The binder covers a largely helical surface on a carrier domain-containing protein from Actinosynnema. Exposed leucines and valines form the middle of this patch, with a glycine- and asparagine-containing loop on one side and acidic residues on the other. All structures and binding outcomes here come from computational prediction, and none is measured.

Target: MTIQKITEDAAAERVALVWERALKVSPVAHDADFLSLGGNSLLLLSIITEVEDVFDVELDVDEVVEDLTVAGMARVVARTAG

Starting antibody Fv: VH: QVQLQESGPGLVKPSETLSLTCTVSGGSSSGGVDYEGWIRQPPGKGLEWIGSIYNRGRTFYNPSLKSRVTISVDTSKNQFSLKMNSMTAADTAVYYCARFIYYEDRSGKGPTGIYKDYWGQGTLVTVSS VL: QSALTQPPSVSGAPGQRVAISCTGSSANIGSNDGVHWYQQLPRTAPKLLIYGNSKRASGVPDRFSGSQSGTSASLVITGLQPEDEADYFCQSLGVGGLYLVFGTGTKVTVL

Computed backbone of the complex, before any changes:
């Protein structure tokens, strides 16, 4: 089982599951706004930490906060992993 | 009773690097969500957040300063530090170190944020040729 | 990040009420993290006064109160006393609490 690269869409599926767990909301649409879902500072930090662990990457937080959606975070994941 | 104390030079030449250390004494970490960071205040002006370190791990920086700022922690000495490169006269300010204890609503429904703060006395850093 | 907007000064006689506004955006004051207020007495470090929009920090008298609506917040001081003469700063945690954003500051003068 070898992961050679992650597409934004593949990353988004896994990121959505992390968001659903942290926010206790399901399903989470990939374009749903974090703040509209009830997200706050602690939840965001927890999500970033878990996503970094899931994908074995270090995310640029400045890039993550530019688009606080599952799709936005997945884009940063794919860019960082590539 | 937690106390913070800044240490470092009070005078820096233009283009040089500022290096400040904050020593934390008394009390203990909450074991919770702490921000430790640096805030500056130019004479007669307002407060500007420089950056913070979250739970002695991840750093966050003011985007306008990020390119020239590094915050680090030395857990063994209970200290955290600021380095700021390429100082100019515009960087003349009182520099404060601070620790903020982050409120967490266990229900996830209430407001979150800082509910307890600790500040050093501040140290004036003058940038002059 | 832009600073939160506050009036540069307000004043009142002893016993009167003053209010300080703090205006931001949906990315800071309008977020799910609360607005904080700090008092800075002359030649001292700032000190937390109000947290979470309206909760008083330990030791803060009830004559200090805070509120938030939309993208604005307000600090109210009733029963104004000479020792309240200070600078007051609002502060929000920007976008999910990752960045601290301070207001421009308001000088309160007791006449």
């Amino acid at each position: 089982m070898t992961i050679q690269k992650i597409t934004e869409d593949a990353a988004a599926e896994r990121v959505a599951l992390v968001w659903e767990r942290a926010l206790k909301v399901s399903p989470v649409a990939h374009d749903a706004d974090f703040l509209s879902l009830g997200g706050n500072s602690l939840l965001l930090l927890s999500i970033i930490t878990e996503v970094e662990d899931v994908f074995d990457v270090e995310l640029d937080v400045d890039e993550v906060v530019e688009d606080l959606t599952v799709a936005g975070m997945a884009r940063v994941v794919a860019r960082t992993a590539g | 009773q937690v106390q913070l104390q800044e240490s470092g030079p009070g005078l820096v030449k233009p283009s040089e690097t500022l290096s400040l250390t904050c020593t934390v004494s008394g009390g203990s970490s909450s074991g919770g969500v702490d921000y430790e960071g640096w805030i500056r205040q130019p004479p007669g002006k307002g407060l500007e957040w420089i950056g913070s370190i979250y739970n002695r791990g991840r750093t966050f920086y003011n985007p306008s300063l990020k390119s020239r700022v590094t915050i680090s922690v030395d857990t063994s000495k209970n200290q955290f530090s600021l380095k700021m490169n390429s100082m100019t006269a515009a960087d003349t300010a009182v520099y404060y170190c601070a620790r903020f204890i982050y409120y967490e609503d266990r229900s996830g429904k209430g407001p979150t944020g800082i509910y307890k703060d600790y500040w050093g006395q501040g140290t004036l850093v003058t940038v002059s040729s | 990040q832009s600073a939160l907007t506050q009036p540069p000064s307000v004043s009142g006689a002893p016993g009167q009420r003053v209010a300080i506004s703090c205006t931001g955006s949906s990315a800071n004051i309008g977020s799910n993290d609360g607005v904080h207020w700090y008092q800075q007495l002359p030649r001292t470090a700032p000190k937390l006064l109000i947290y979470g929009n309206s909760k008083r920090a330990s030791g803060v008298p009830d004559r200090f109160s805070g509120s938030q609506s939309g993208t604005s917040a307000s600090l109210v001081i009733t029963g104004l006393q000479p020792e309240d003469e200070a600078d007051y700063f609002c502060q929000s945690l920007g976008v999910g609490g990752l960045y601290l954003v301070f207001g421009t500051g308001t000088k309160v003068t007791v006449l």

Binder residues carry HC or LC for the heavy or light chain, and unprefixed residues belong to the target. Numbering is sequential along each chain. The starting design is the first running best.

## Round 1

Should the binder carry LC G96I, its predicted affinity holds about steady. This CDR-L3 glycine only grazes N40, S41 and L44, whereas isoleucine rests against V65 and L68. HC S107 gains a backbone hydrogen bond to K24, but LC L98 leaves V61. The changes may offset each other, and the substitution is not kept.

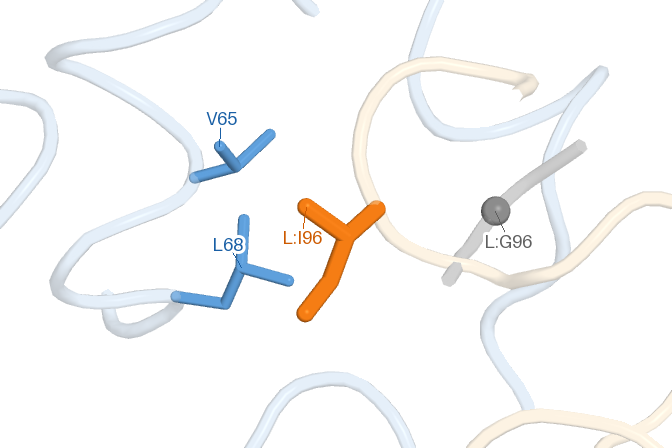
LC G96I near V65 and L68, with the old residue gray, the new orange and the target's blue. In every panel, a dashed line is a polar contact in that particular model; a bond that most other predictions lack is treated as absent in the text.

## Round 2

The LC N32G variant's predicted engagement with the target fades. The CDR-L1 asparagine hydrogen-bonds to the backbone of L35 and G39 and lies along G38 to N40. Glycine has no amide side chain and keeps no stable contact, which likely explains the decline. Asparagine stays.

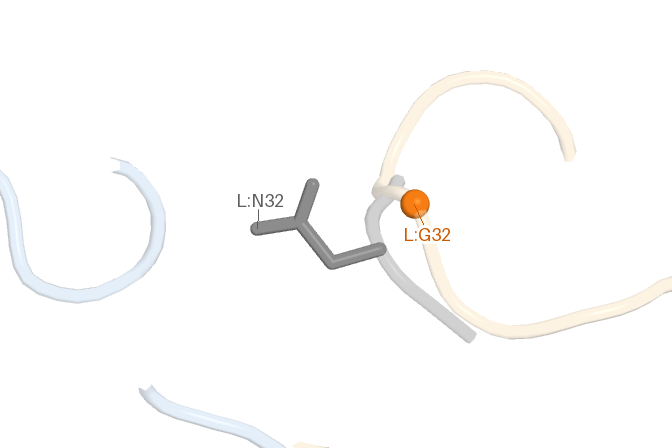
LC N32G, with no target residue near enough to draw.

## Round 3

Two substitutions are made, HC R58N and HC T112L, and the predicted outcome is a decline in binding. The CDR-H2 arginine pairs with E52 and touches V61, while the CDR-H3 threonine skims N40 and S41. The variant cannot be placed reliably, so blaming the lost positive charge is only an inference. The pair is dropped.

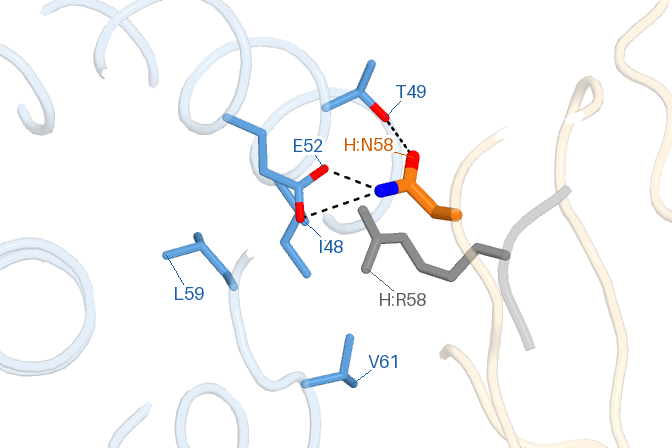
HC R58N near E52, L59 and V61.

## Round 4

Introduce HC R58M, LC N32S, LC D33N and LC Y99G, and what you get is a large predicted decline in binding. The original residues make polar contacts with E52, the L35 and G39 backbone, S41 and D62, respectively. No dependable pose emerges, so the loss cannot be apportioned. None is kept.

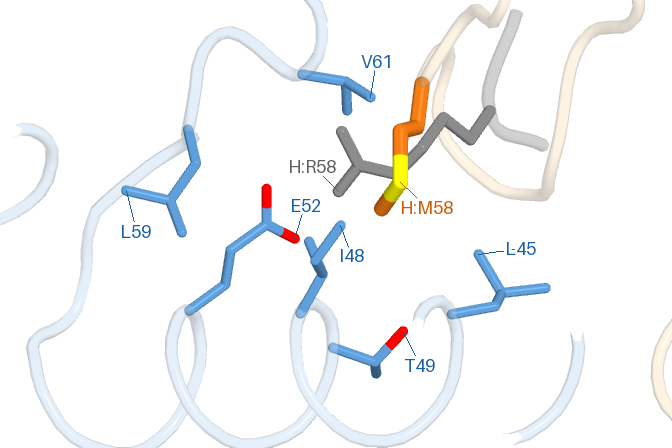
HC R58M near L45, E52 and V61.

## Round 5

The variant with HC N55P, HC P111T, HC T112L and LC L93H behaves as an improved binder in the prediction. In CDR-H3, HC T111 now brushes N40, but the other new residues make no lasting contact. LC L98 trades V61 for S41, and HC E104 leaves L42. These contacts do not explain the gain, though exchanging prolines could reshape the loops. All four enter the running best.

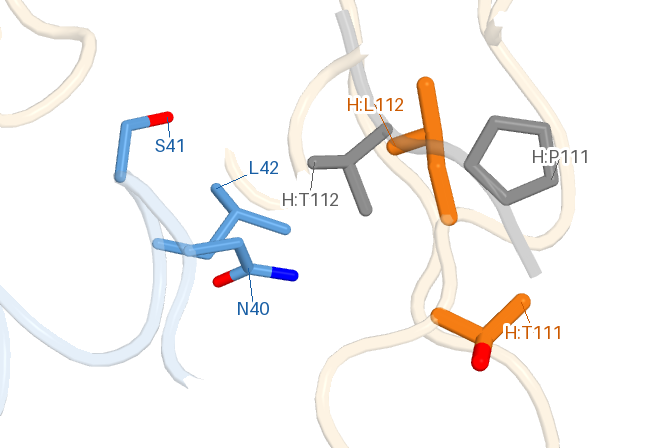
HC T112L and HC P111T near N40, S41 and L42.

## Round 6

With HC K109R, the modelled complex seems about as tightly bound. The CDR-H3 lysine grazes G38, and arginine grazes K24 instead. Keeping the charge at such a peripheral position apparently changes little, and lysine stays.

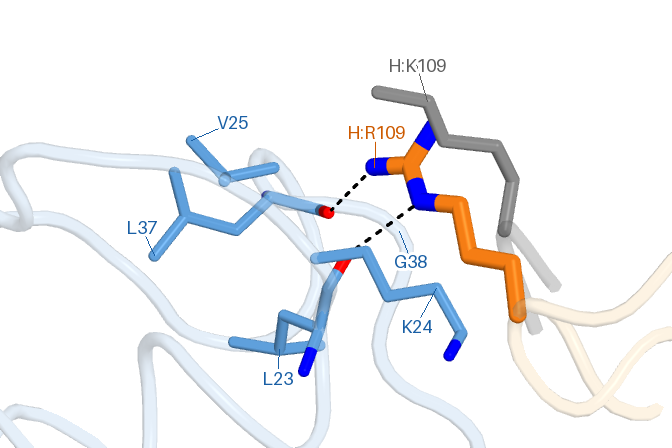
HC K109R near K24 and G38.

## Round 7

Should the binder carry HC Y102H, its affinity is predicted to rise. Both rings sit against L42, but with histidine, HC L112 also settles onto N40 and L42. The smaller ring may let CDR-H3 close around the target's exposed leucine. This becomes the running best.

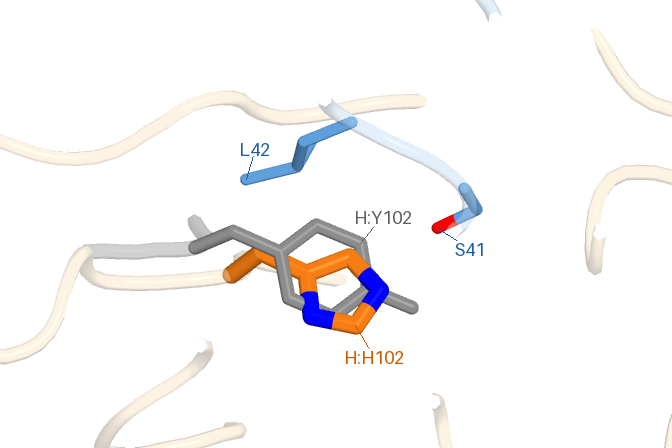
HC Y102H near S41 and L42.

## Round 8

For the variant with HC R58W, LC D33S, LC G96N and LC L98F, predicted engagement fades sharply. Tryptophan lies against L45, I48 and V61 but cannot replace the E52 salt bridge, and serine loses the aspartate's hydrogen bonds to S41. Both new CDR-L3 residues reach V65, yet the pose shifts, HC L112 leaves N40 and L42, and LC V95 leaves L68. The new packing apparently cannot repay these losses, and the set is discarded.

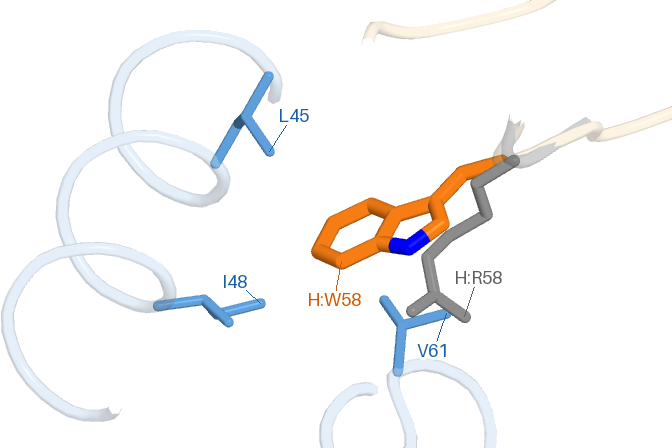
HC R58W near L45, I48 and V61.

## Round 9

The binder receives HC E104K, LC V95G, LC G97S and LC Y99F, and the computed outcome is weaker binding. Glycine gives up valine's hydrophobic contact with V65 and L68. Phenylalanine meets V61 but lacks the hydroxyl that bonds to D62. Serine reaches V65, and lysine makes no stable contact. Elsewhere, gains such as an HC K66 salt bridge to D60 accompany losses such as LC L98 leaving L44. No single cause is isolated, and none of the four is kept.

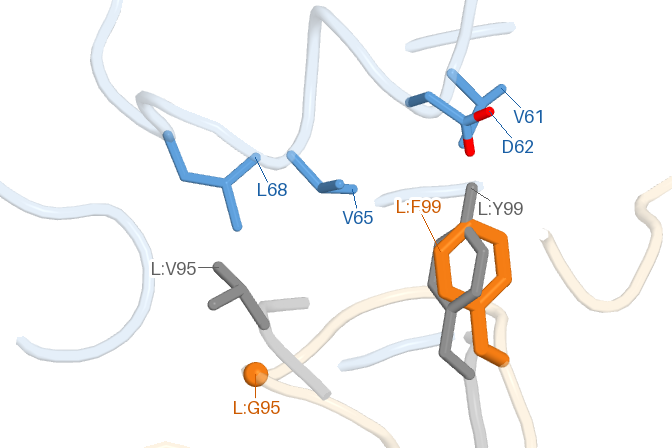
LC Y99F and LC V95G near V61, D62, V65 and L68.

## Round 10

Introduce HC L112Y and LC L98Y, and you get a steep drop in predicted binding. HC Y112 loses the leucine's hold on N40 and L42. LC Y98 keeps S41 and L44, adds L45 and V61, and hydrogen-bonds to the target backbone, while LC V95 loses L68. Extra contacts do not guarantee a better fit, and one or both sites may be too tight for tyrosine. Both leucines stay.

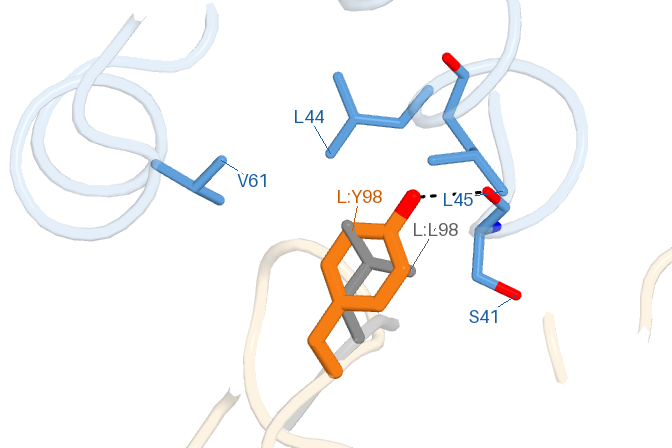
LC L98Y near S41, L44, L45 and V61.

## Round 11

Variant HC G113H behaves as a severely compromised binder in the prediction. Neither residue holds the target directly, but HC G110 loses its backbone hydrogen bond to N40, and HC L112 comes off N40 and L42. Glycine probably permits a CDR-H3 shape that histidine obstructs, and it is retained.

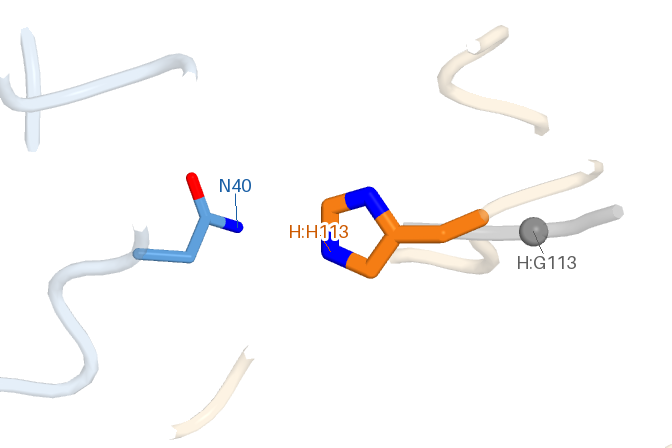
HC G113H near N40.

## Round 12

With LC Y99R, the modelled complex seems roughly as tightly bound. Tyrosine's hydrogen bond to D62 disappears, and arginine finds no steady partner despite the nearby acid. That bond therefore looks dispensable. The running best keeps tyrosine.

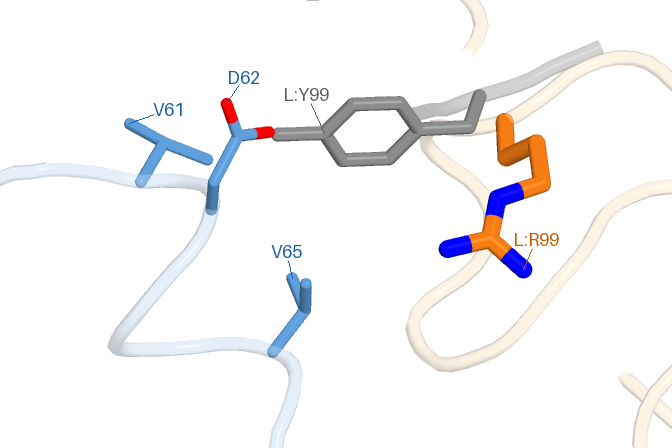
LC Y99R near V61, D62 and V65.

## Round 13

Should the binder carry HC R56A, its expected affinity stays about level. This CDR-H2 arginine only skims T49 and D53, so alanine, which reaches neither, probably gives up little. The substitution is not carried forward.

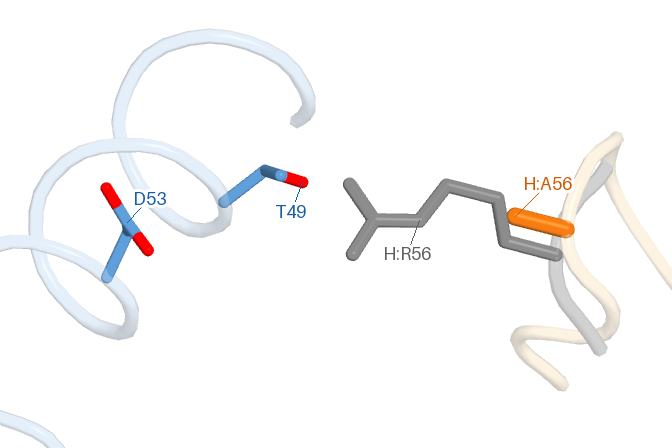
HC R56A near T49 and D53.

## Round 14

The predicted engagement of the variant with HC K109D and LC D33A weakens greatly. The lysine merely brushes K24, whereas LC D33 hydrogen-bonds to both the backbone and side chain of S41. A carboxylate suits this spot at the start of a helix, where backbone NH groups are exposed. Its removal is the likelier cause, but the substitutions come together and yield no reliable pose. Both are dropped.

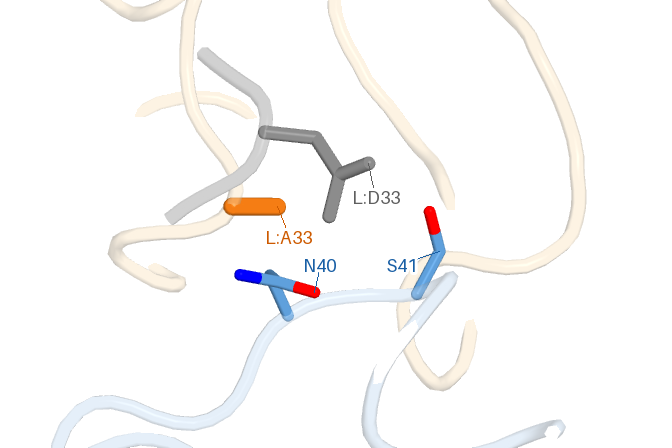
LC D33A near N40 and S41.

## Round 15

One substitution is made, HC F60L, and the predicted outcome is essentially no change in binding. The CDR-H2 phenylalanine spans L45 and V61, while leucine keeps only V61. A smaller hydrophobic group seems sufficient, perhaps because HC Y54 also covers L45. Phenylalanine stays.

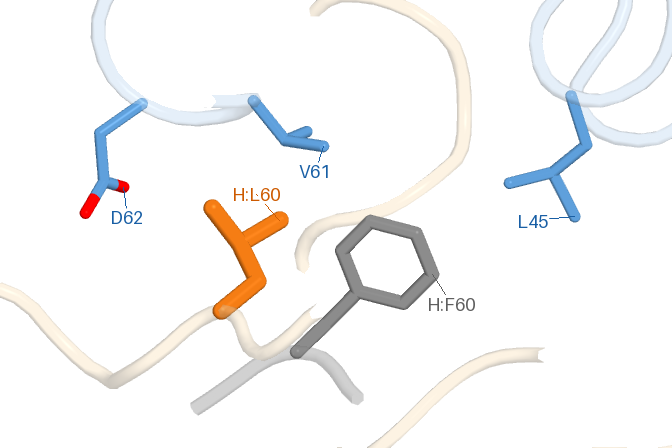
HC F60L near L45, V61 and D62.

## Round 16

Introduce HC Y54I, HC R58Y, HC F60R and LC Y99V, and computed binding falls a long way. The binder adopts a different pose. Isoleucine meets L45 and S46, tyrosine bonds to E50, and HC R60 takes over E52 and bonds to T49, giving up phenylalanine's hydrophobic contacts. Valine loses the D62 bond. A salt bridge to E52 apparently cannot make up for this rearrangement, and the set is rejected.

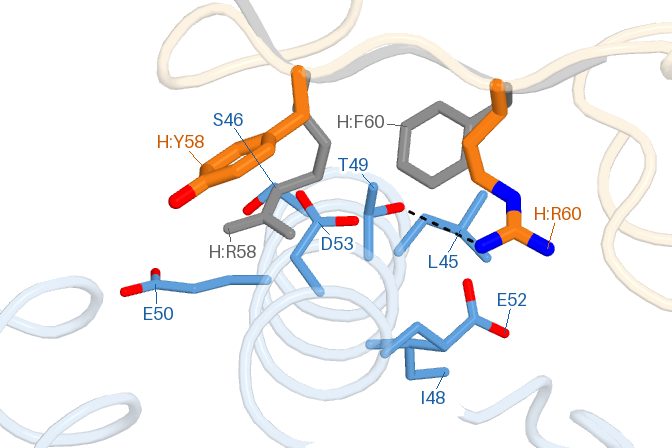
HC R58Y and HC F60R near L45, T49, E50 and E52.

## Round 17

The variant with HC R58K and LC S31Q is predicted to behave as a stronger binder. Lysine preserves the E52 salt bridge and adds a hydrogen bond to the L59 backbone. Glutamine, like serine, only grazes L35. Elsewhere, HC K66 pairs with D60 and LC N32 settles against L35. The contacts point toward lysine, although it is not tested alone. Both join the running best.

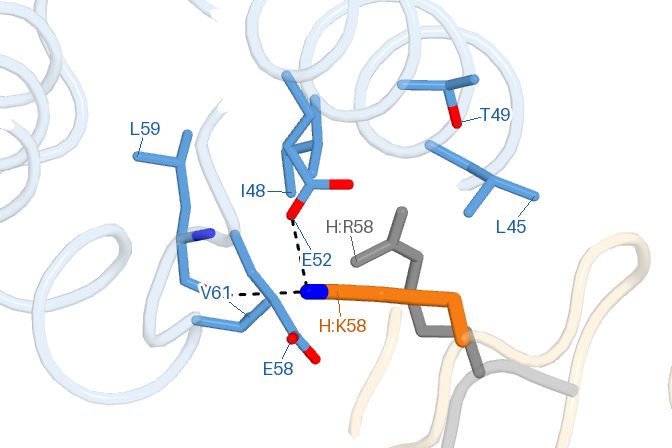
HC R58K near E52, L59 and V61.

## Round 18

With HC R56K, HC L112S, LC N32I and LC L98H, the modelled complex seems far more loosely bound. In the running best, HC R56 now forms a salt bridge with D53, which lysine fails to keep. Serine releases N40 and L42, isoleucine replaces backbone hydrogen bonds with packing alone, and histidine moves from S41 and L44 to V61 and D62. The pose shifts and the bonds to L59 and D60 break. Any of these losses could contribute, and the set is dropped.

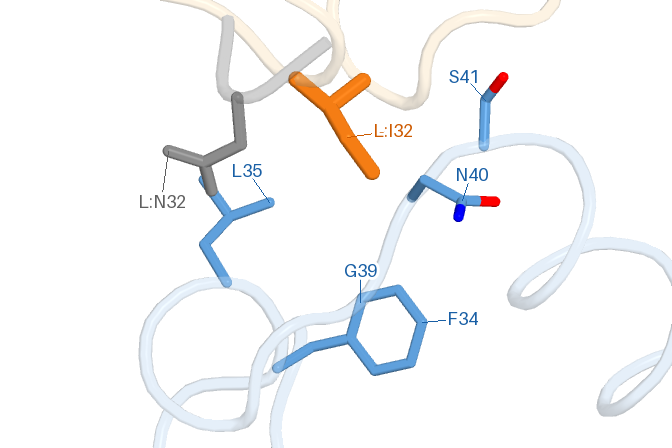
LC N32I near F34, L35, G39, N40 and S41.

## What the target wants

The overall best design comes from round 17 and is predicted to bind far better than the start. It carries HC N55P, HC R58K, HC Y102H, HC P111T, HC T112L, LC S31Q and LC L93H.

Final sequence: VH: QVQLQESGPGLVKPSETLSLTCTVSGGSSSGGVDYEGWIRQPPGKGLEWIGSIYPRGKTFYNPSLKSRVTISVDTSKNQFSLKMNSMTAADTAVYYCARFIHYEDRSGKGTLGIYKDYWGQGTLVTVSS VL: QSALTQPPSVSGAPGQRVAISCTGSSANIGQNDGVHWYQQLPRTAPKLLIYGNSKRASGVPDRFSGSQSGTSASLVITGLQPEDEADYFCQSHGVGGLYLVFGTGTKVTVL

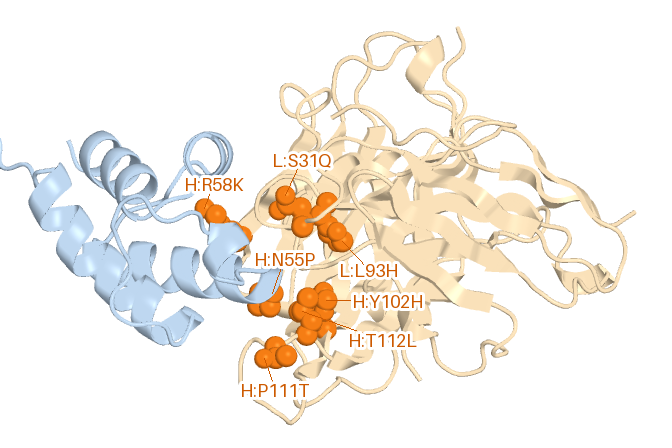
The final complex, with the target pale blue, the binder pale orange and the substituted side chains as orange spheres.

The predictions favor short polar side chains where the target's loop enters the helix: an amide at LC N32 for the L35 and G39 backbone, and probably a carboxylate at LC D33 for S41. Over the hydrophobic middle, they favor moderately sized residues, with HC H102 and HC L112 around L42, LC L98 on L44, and LC V95 on V65 and L68. HC Y54 and HC F60 cover L45, and HC G113 appears to support the CDR-H3 fit. Along the acidic edge, they favor positive charge, with HC K58 facing E52 and framework residue HC K66 facing D60 and D62.

HC R56, HC F60, HC K109, LC G96 and LC Y99 each tolerate the one substitution tested alone. The predictions argue against stripping the CDR-L1 hydrogen bonds or adding bulk at HC position 113. Less certainly, since these substitutions come in groups, they also disfavor neutralizing HC position 58 or placing a ring at LC position 98.